Mutating a minibinder against a putative gamma-glutamylcyclotransferase

The site on this putative gamma-glutamylcyclotransferase from Cellvibrionales posed a problem of mixed chemistry. Aromatic rings and aliphatic side chains lay among carboxylates and exposed backbone, so a 64-residue binder had to cover nonpolar surface while compensating any polar groups it shielded from water. The structures and effects on binding described here were a prediction model's presumably reasonable guesses, and none was measured.

Target sequence: MQAIFLYGSLMDTEIRRHVFADTVSPGQVRPAVARDHRTLTYPGETFPILVPQPGGLVQGEVLLSPNSEALARMAFYEGDEYGMAALNIELENGQQLTAHYNQASNEELPVTEPWCFHQWQRSERDTLVEMCRQYMHRCWGKMSVLEADAVWQELQSLRA

Starting binder sequence: MSEKEKRLRELFKVILENAEVIGGIPPLKRALEIFKKYKEKFPDITEEEFKEFYFEFKRRRQFF

Backbone model:
Amino acid sequence: MQAIFLYGSLMDTEIRRHVFADTVSPGQVRPAVARDHRTLTYPGETFPILVPQPGGLVQGEVLLSPNSEALARMAFYEGDEYGMAALNIELENGQQLTAHYNQASNEELPVTEPWCFHQWQRSERDTLVEMCRQYMHRCWGKMSVLEADAVWQELQSLRA
Amino acid sequence: MSEKEKRLRELFKVILENAEVIGGIPPLKRALEIFKKYKEKFPDITEEEFKEFYFEFKRRRQFF
Repeated sequence: MQAIFLYGSLMDTEIRRHVFADTVSPGQVRPAVARDHRTLTYPGETFPILVPQPGGLVQGEVLLSPNSEALARMAFYEGDEYGMAALNIELENGQQLTAHYNQASNEELPVTEPWCFHQWQRSERDTLVEMCRQYMHRCWGKMSVLEADAVWQELQSLRA
Repeated sequence: MSEKEKRLRELFKVILENAEVIGGIPPLKRALEIFKKYKEKFPDITEEEFKEFYFEFKRRRQFF
């Protein structure tokens, strides 16, 4: 049974609604903790990376048992396929399981600030919600992820 | 768009058509396997140029 660890924008319920549509039910997403990790802001961006950190703690979420369409939508939103990296997570009842997460492609990043989900929700999320709405509406099921990259780059102007 | 960028996008399109992806780009290892099979069609592209393009694509879209 596949599990995906969420530690960034996909913890936002409105982002999930635009990305997943009706393919993910609310009960499939549960609180989850990744120990000995932390989230840091990707330099120059507003999104996080997940890095090892002894003694660290990431309060994230887990998406349980996504169907094939949910996985495809998630890959299309994030731009690449899931399953390249895994970690142990702990559910609210203490159960431990292995989950997959999207690992940052650049391993030698400069020192950067901690990333805080709730602070991101106050300052950054509304723009990303609109970008995700337009992106998924215009592109999903209509073009490849490579073609959709041009639309995504166009939508970056909403951040200005 | 530069001629090299146009060629890289053509290569990436071939890679997507031949990879069994569900919605995103394939993992680098799989992309390189396909690139090697199509090397003769893209003699103007080096492995390093392809890797640079691949990671720039991923970098633009890293949010979770």

Each step mutated the working design, the best so far, and was compared with it. Mutated positions always belong to the binder.

1. Phe63→Arg was predicted to be beneficial. In the binder's C-terminal tail, phenylalanine had rested against the target's Phe47, Tyr77 and Trp152. Arginine kept the latter pair and added hydrogen bonds with the target's Ser9 and the backbone of Tyr77. A long side chain with a polar tip apparently suited this aromatic pocket, and Arg63 entered the working design.

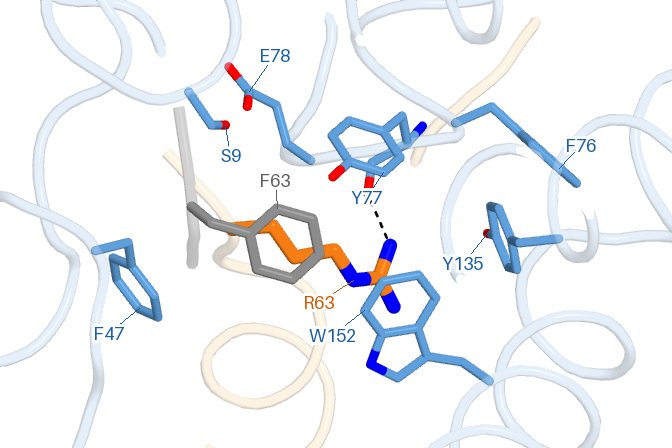
Phe63→Arg beside target Phe47, Tyr77 and Trp152, with the old side chain gray, the new one orange and target residues blue. The close-ups each come from a single predicted structure, whose polar contacts are dashed; a bond that most other predictions lack is treated as absent in the text.

2. With Lys4→Leu and Arg63→Phe, predicted binding was weaker. Position 4, in the first helix, made no lasting contact in either form. The restored phenylalanine touched only the target's Phe47 and lacked arginine's hydrogen bonds, making it the likelier cause. Neither mutation was kept.

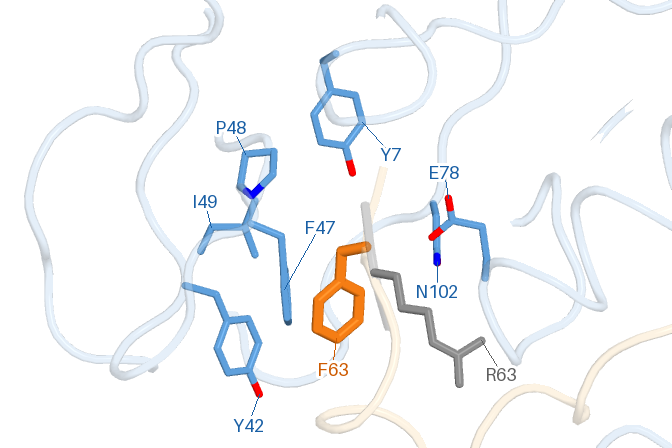
Arg63→Phe near target Tyr7, Phe47 and Glu78.

3. Lys13→Arg, Glu20→Arg and Arg61→Lys were together predicted to be neutral and were not adopted. Positions 13 and 20 were marginal to the interface. In the third helix, Lys61 preserved arginine's hydrogen bonds to the target backbone at Ala75 and Phe76, though not at Gly79, suggesting that another long cation could serve here.

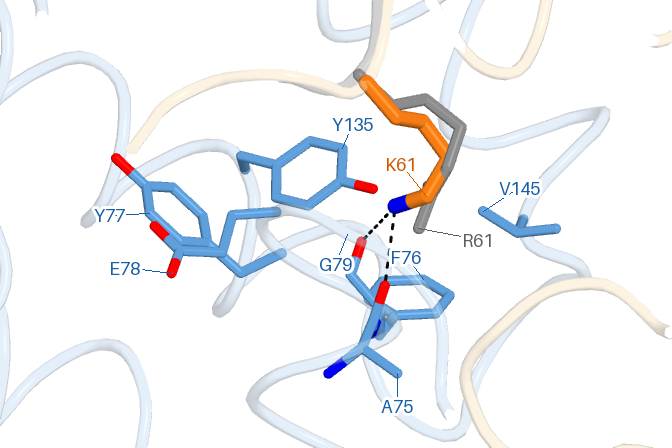
Arg61→Lys near target Ala75, Phe76, Gly79 and Val145.

4. The predicted effect of Phe57→His with Arg63→Ile was strongly negative. Histidine, in the third helix, retained contact with the target's Leu146 and Asp149 but lost Val145. Isoleucine lay among the target's aromatic rings but had no side-chain donor for the Tyr77 backbone. Either loss could have mattered, and the pair was discarded.

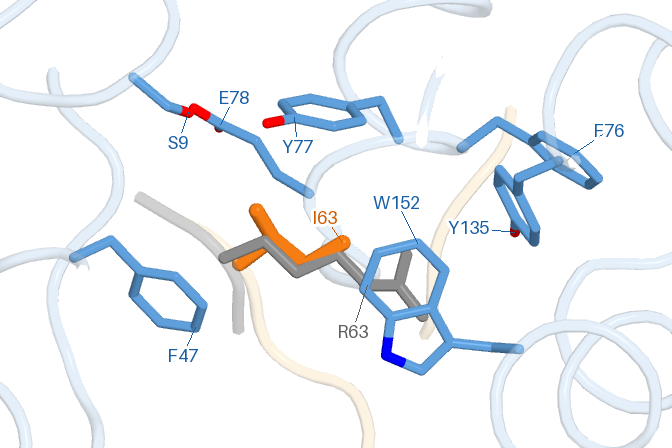
Arg63→Ile among target Phe47, Tyr77 and Trp152.

5. Glu20→Gly and Ile22→Lys gave stronger predicted binding, and both joined the working design. In the loop after the first helix, Glu20 had only grazed the target's Tyr82, and glycine made no steady contact. Lys22 merely brushed the target's Ala72, against which isoleucine had packed, and lost a backbone hydrogen bond to Glu81. The contacts did not explain the gain, although a more positive binder may have suited the acidic surface.

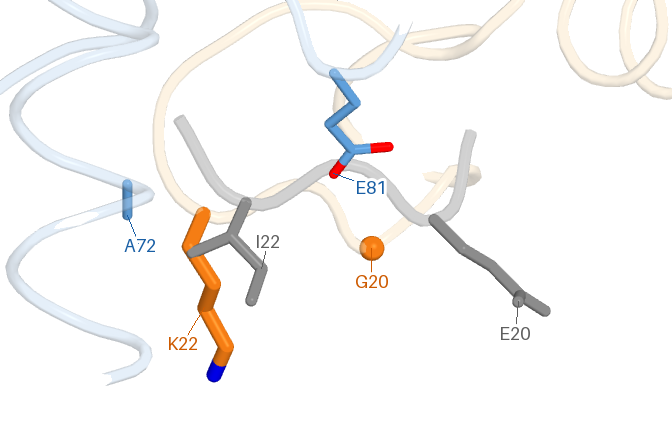
Ile22→Lys and Glu20→Gly, with target Ala72 and Glu81.

6. Phe64→Pro was predicted to be neutral. The terminal phenylalanine had spread across the target's Tyr7, Phe47, Glu78 and Asn102 to Ala104. Proline kept only Tyr7, Phe47 and a backbone hydrogen bond with Ser9, so the wider coverage appeared dispensable. The working design retained Phe64.

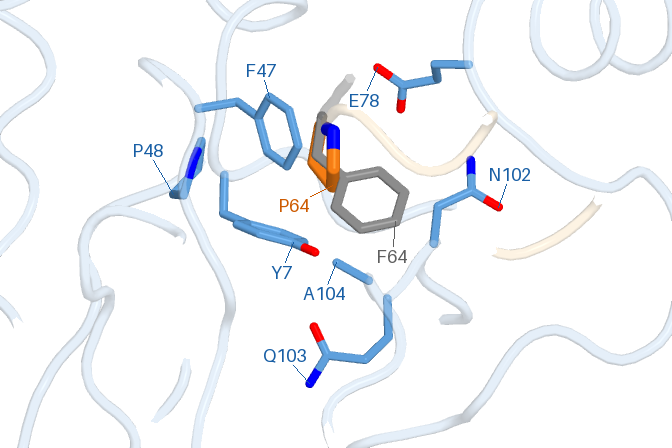
Phe64→Pro beside target Tyr7, Phe47 and Glu78.

7. Ile25→Tyr left predicted binding essentially unchanged. Isoleucine had leaned on the target's Asp80, and the larger ring reached Val145 as well. The binder's Arg61, however, gave up its own contact with Val145, perhaps offsetting the addition. The mutation was set aside.

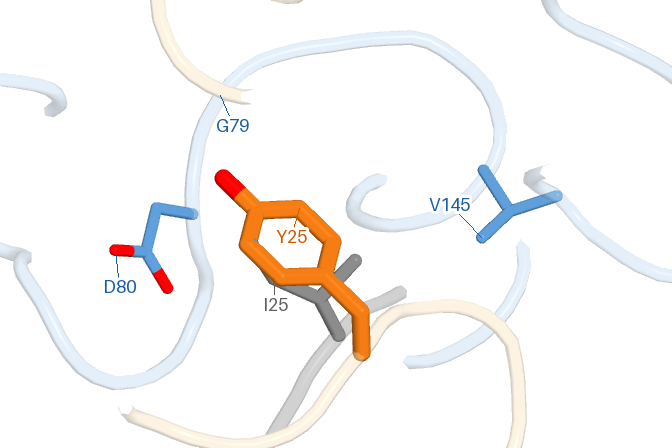
Ile25→Tyr near target Gly79, Asp80 and Val145.

8. Arg9→Leu, Arg61→His and Arg63→Gln were predicted to be highly deleterious. Leu9, in the first helix, scarcely reached the target's Leu146, which arginine had touched. His61 traded hydrogen bonds to the target backbone for ones to Tyr135 and Asp149, and Gln63 lost the bond to Tyr77. Removing so much positive charge beside an acidic site was a plausible cause, and the set was rejected.

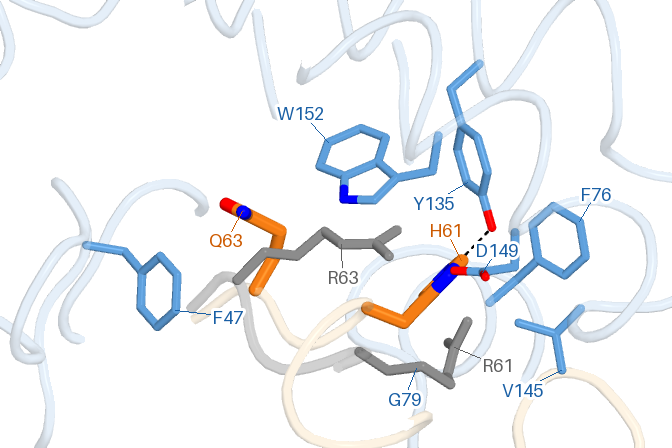
Arg61→His and Arg63→Gln near target Phe76, Tyr135, Asp149 and Trp152.

9. Predicted binding was much weaker with Pro27→Lys, Lys58→Glu and Arg61→Leu, which were all dropped. Lys27, in the loop, gained a salt bridge to the target's Asp80, but Glu58, in the third helix, replaced an existing bridge to that residue with like-charge proximity. Leu61 could not donate arginine's hydrogen bonds to the target backbone. Repulsion and unsatisfied carbonyls may both have contributed.

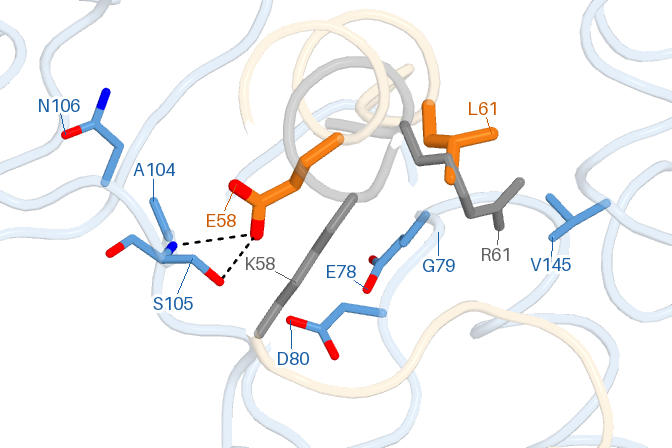
Arg61→Leu and Lys58→Glu near target Gly79, Asp80, Ser105 and Val145.

10. Arg63→Phe alone had a strongly negative predicted effect. The ring still met the target's Tyr77 and Trp152, but the hydrogen bond to the Tyr77 backbone vanished, as did the binder's Arg61 bonds to Ala75 and Gly79. This isolated the preference for arginine, which stayed, and implied that aromatic packing was not sufficient here.

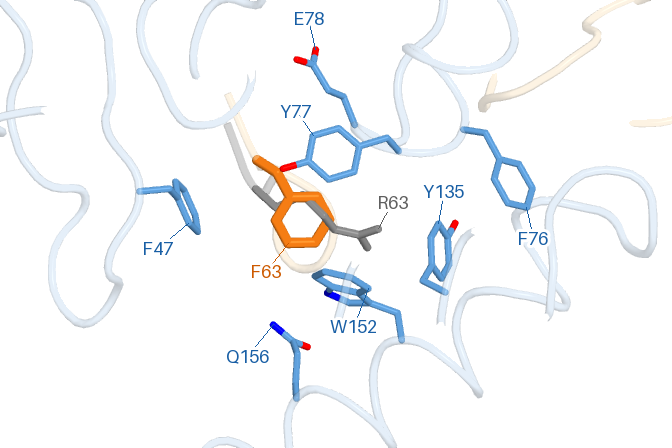
Arg63→Phe beside target Tyr77, Glu78 and Trp152.

11. The combination of Ile25→Val and Phe64→Thr was predicted to be deleterious and was not retained. The shorter valine no longer rested on the target's Asp80. Threonine hydrogen-bonded to the target's Glu78 but left Phe47 and Asn102 to Ala104, and the new polar contacts apparently did not repay the lost packing.

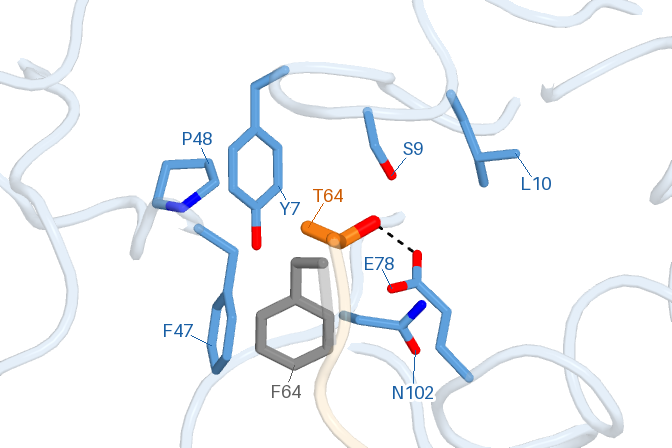
Phe64→Thr near target Tyr7, Ser9, Phe47 and Glu78.

12. For Lys58→Gln with Arg63→Glu, the predicted effect was strongly negative. No reliable binding arrangement emerged, so explanation rested on the old contacts. Glutamine could not sustain the salt bridge to the target's Asp80, and glutamate would have put a negative charge near Glu78. The working design stood.

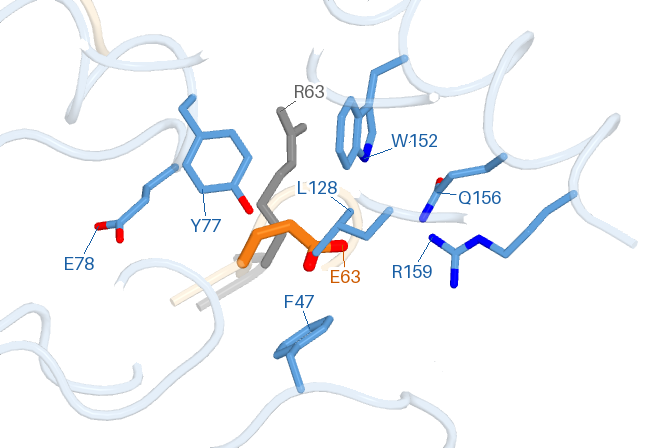
Arg63→Glu with target Tyr77, Glu78 and Trp152.

13. Arg9→Asn, Ile25→Tyr and Phe64→Pro were predicted to be beneficial, and all were carried forward. Asn9 largely withdrew from the target's Leu146, Tyr25 spanned Asp80 and Val145, and Pro64 sat against Tyr7 and Phe47. The binder's Arg61 gained a hydrogen bond to the target's Tyr135 and a salt bridge to Asp149. Since Tyr25 and Pro64 had each been neutral alone, the gain could have come from Asn9 or from the combination.

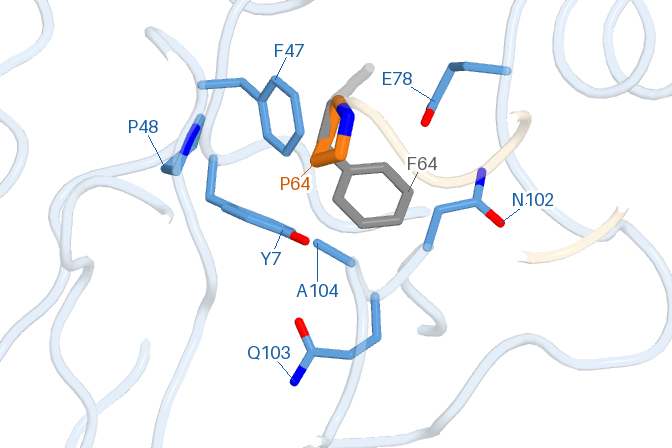
Phe64→Pro near target Tyr7, Phe47 and Gln103.

14. Val21→Ala, Arg30→Phe and Pro64→Arg made predicted binding far weaker and were abandoned. Neither position 21, in the loop, nor position 30, in the second helix, contacted the target steadily. Arg64 left the target's Tyr7 and Phe47 for Tyr77, Trp152 and Asp149, while the binder's Arg63 lost Trp152. The neighbouring arginines may have competed for one pocket, though effects on the binder's fold were not excluded.

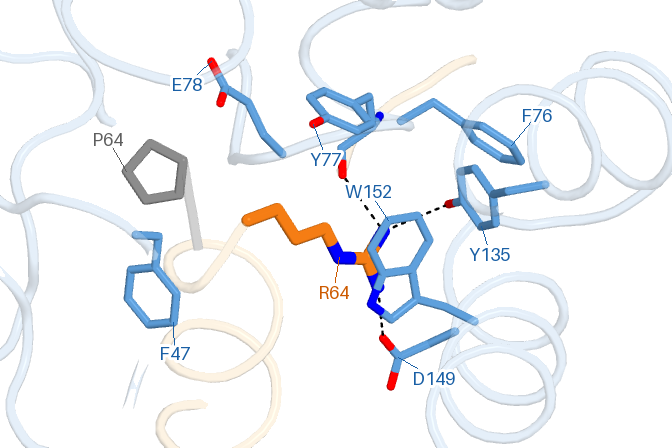
Pro64→Arg near target Tyr77, Tyr135, Asp149 and Trp152.

15. Phe12→Tyr with Lys22→Leu was predicted to be severely deleterious, and neither was adopted. The model could not place this variant with confidence. Phe12, in the first helix, had lain against the target's Leu146, where a hydroxyl might have been awkward to bury, and Lys22 had met Ala72, where leucine removed a charge. Their contributions could not be separated.

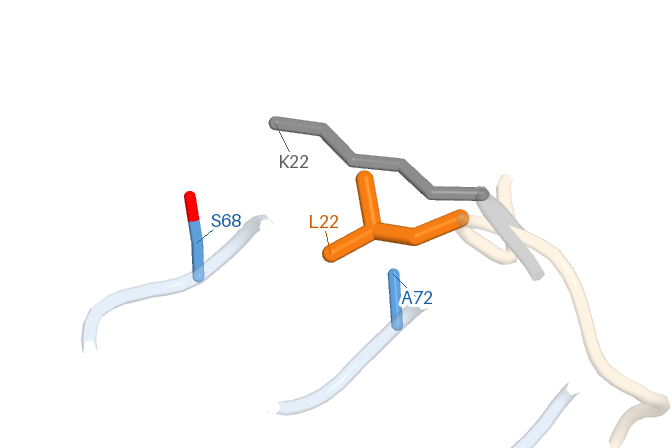
Lys22→Leu near target Ser68 and Ala72, with the variant laid onto the earlier design's pose.

16. The predicted effect of Pro64→Gly was negative. Glycine formed backbone hydrogen bonds with the target's Ser9 and Glu78 but surrendered the packing on Tyr7 and Phe47. A ring probably served better by covering these aromatics, and glycine may also have loosened the tail. Proline remained.

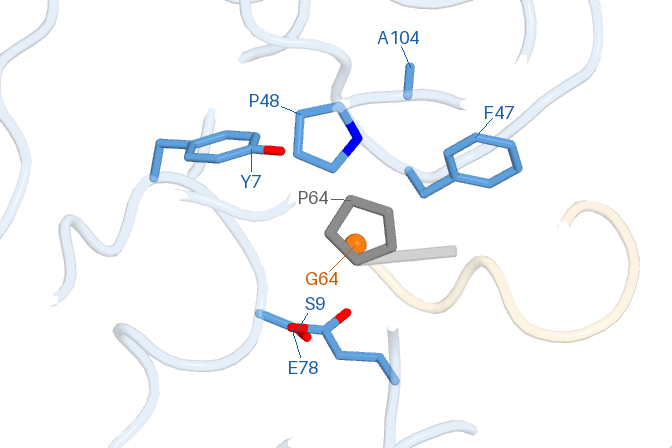
Pro64→Gly near target Tyr7, Ser9, Phe47 and Glu78.

17. Lys58→Tyr, Arg60→Gln and Arg63→Met led to much weaker predicted binding and were rejected. No dependable complex was obtained. Lys58 and Arg60, both in the third helix, had formed salt bridges with the target's Asp80 and Asp149, respectively, and Arg63 had lain against Phe47 and Trp152. The uncharged replacements presumably forfeited this electrostatic match.

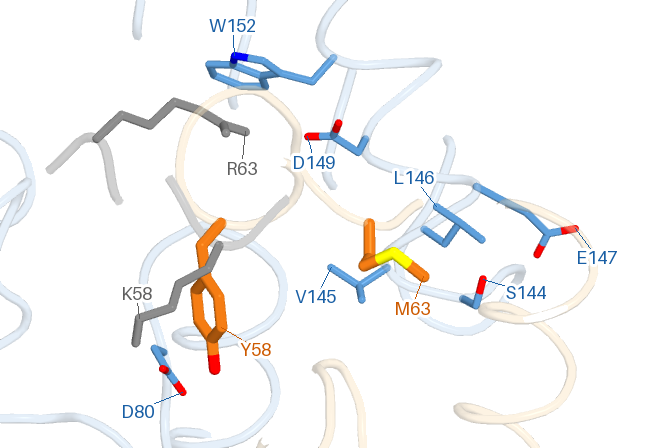
Lys58→Tyr and Arg63→Met with target Asp80, Asp149 and Trp152, the variant being laid onto the earlier design's pose.

The best design was that of step 13, carrying Asn9, Gly20, Lys22, Tyr25, Arg63 and Pro64. Its predicted binding was far stronger than that of the starting binder, and its interface was modelled with confidence.

Final binder sequence: MSEKEKRLNELFKVILENAGVKGGYPPLKRALEIFKKYKEKFPDITEEEFKEFYFEFKRRRQRP

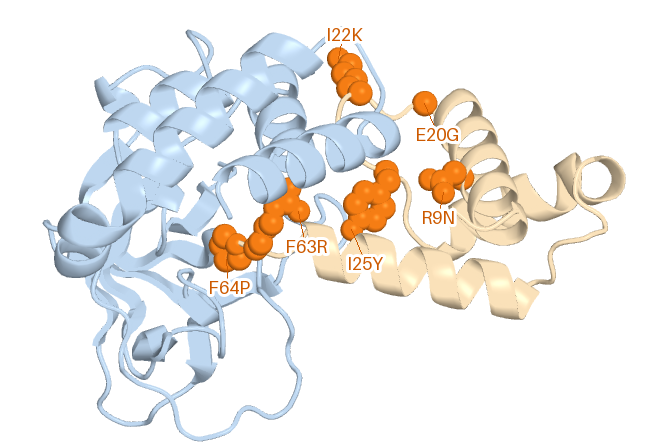
The final complex, with the target pale blue, the binder pale orange and side chains that differ from the start as orange spheres.

Overall, the predictions favored a cationic third helix and tail, flanked by nonpolar packing. The clearest preference was for arginine at binder position 63, beside the target's Phe47 and Trp152. Its hydrogen bond to Tyr77 was not evident in the final model, so charge and reach may have mattered more than that bond. Position 61 suited a long cationic donor directed at the target backbone around Phe76, while Lys58 and Arg60 paired with the target's Asp80 and Asp149, although these binder positions were only mutated in combination.

The binder's Phe12, Leu16, Tyr25 and Phe57 covered the target's Val145 and Leu146, and position 64 favored a ring, proline or phenylalanine, against the target's Tyr7 and Phe47. The predictions argued against acidic or uncharged replacements in the basic cluster, glycine at the terminus and, less certainly, a further arginine there. Extra hydrogen bonds were no guarantee of stronger predicted binding when they came at the expense of charge pairing or packing.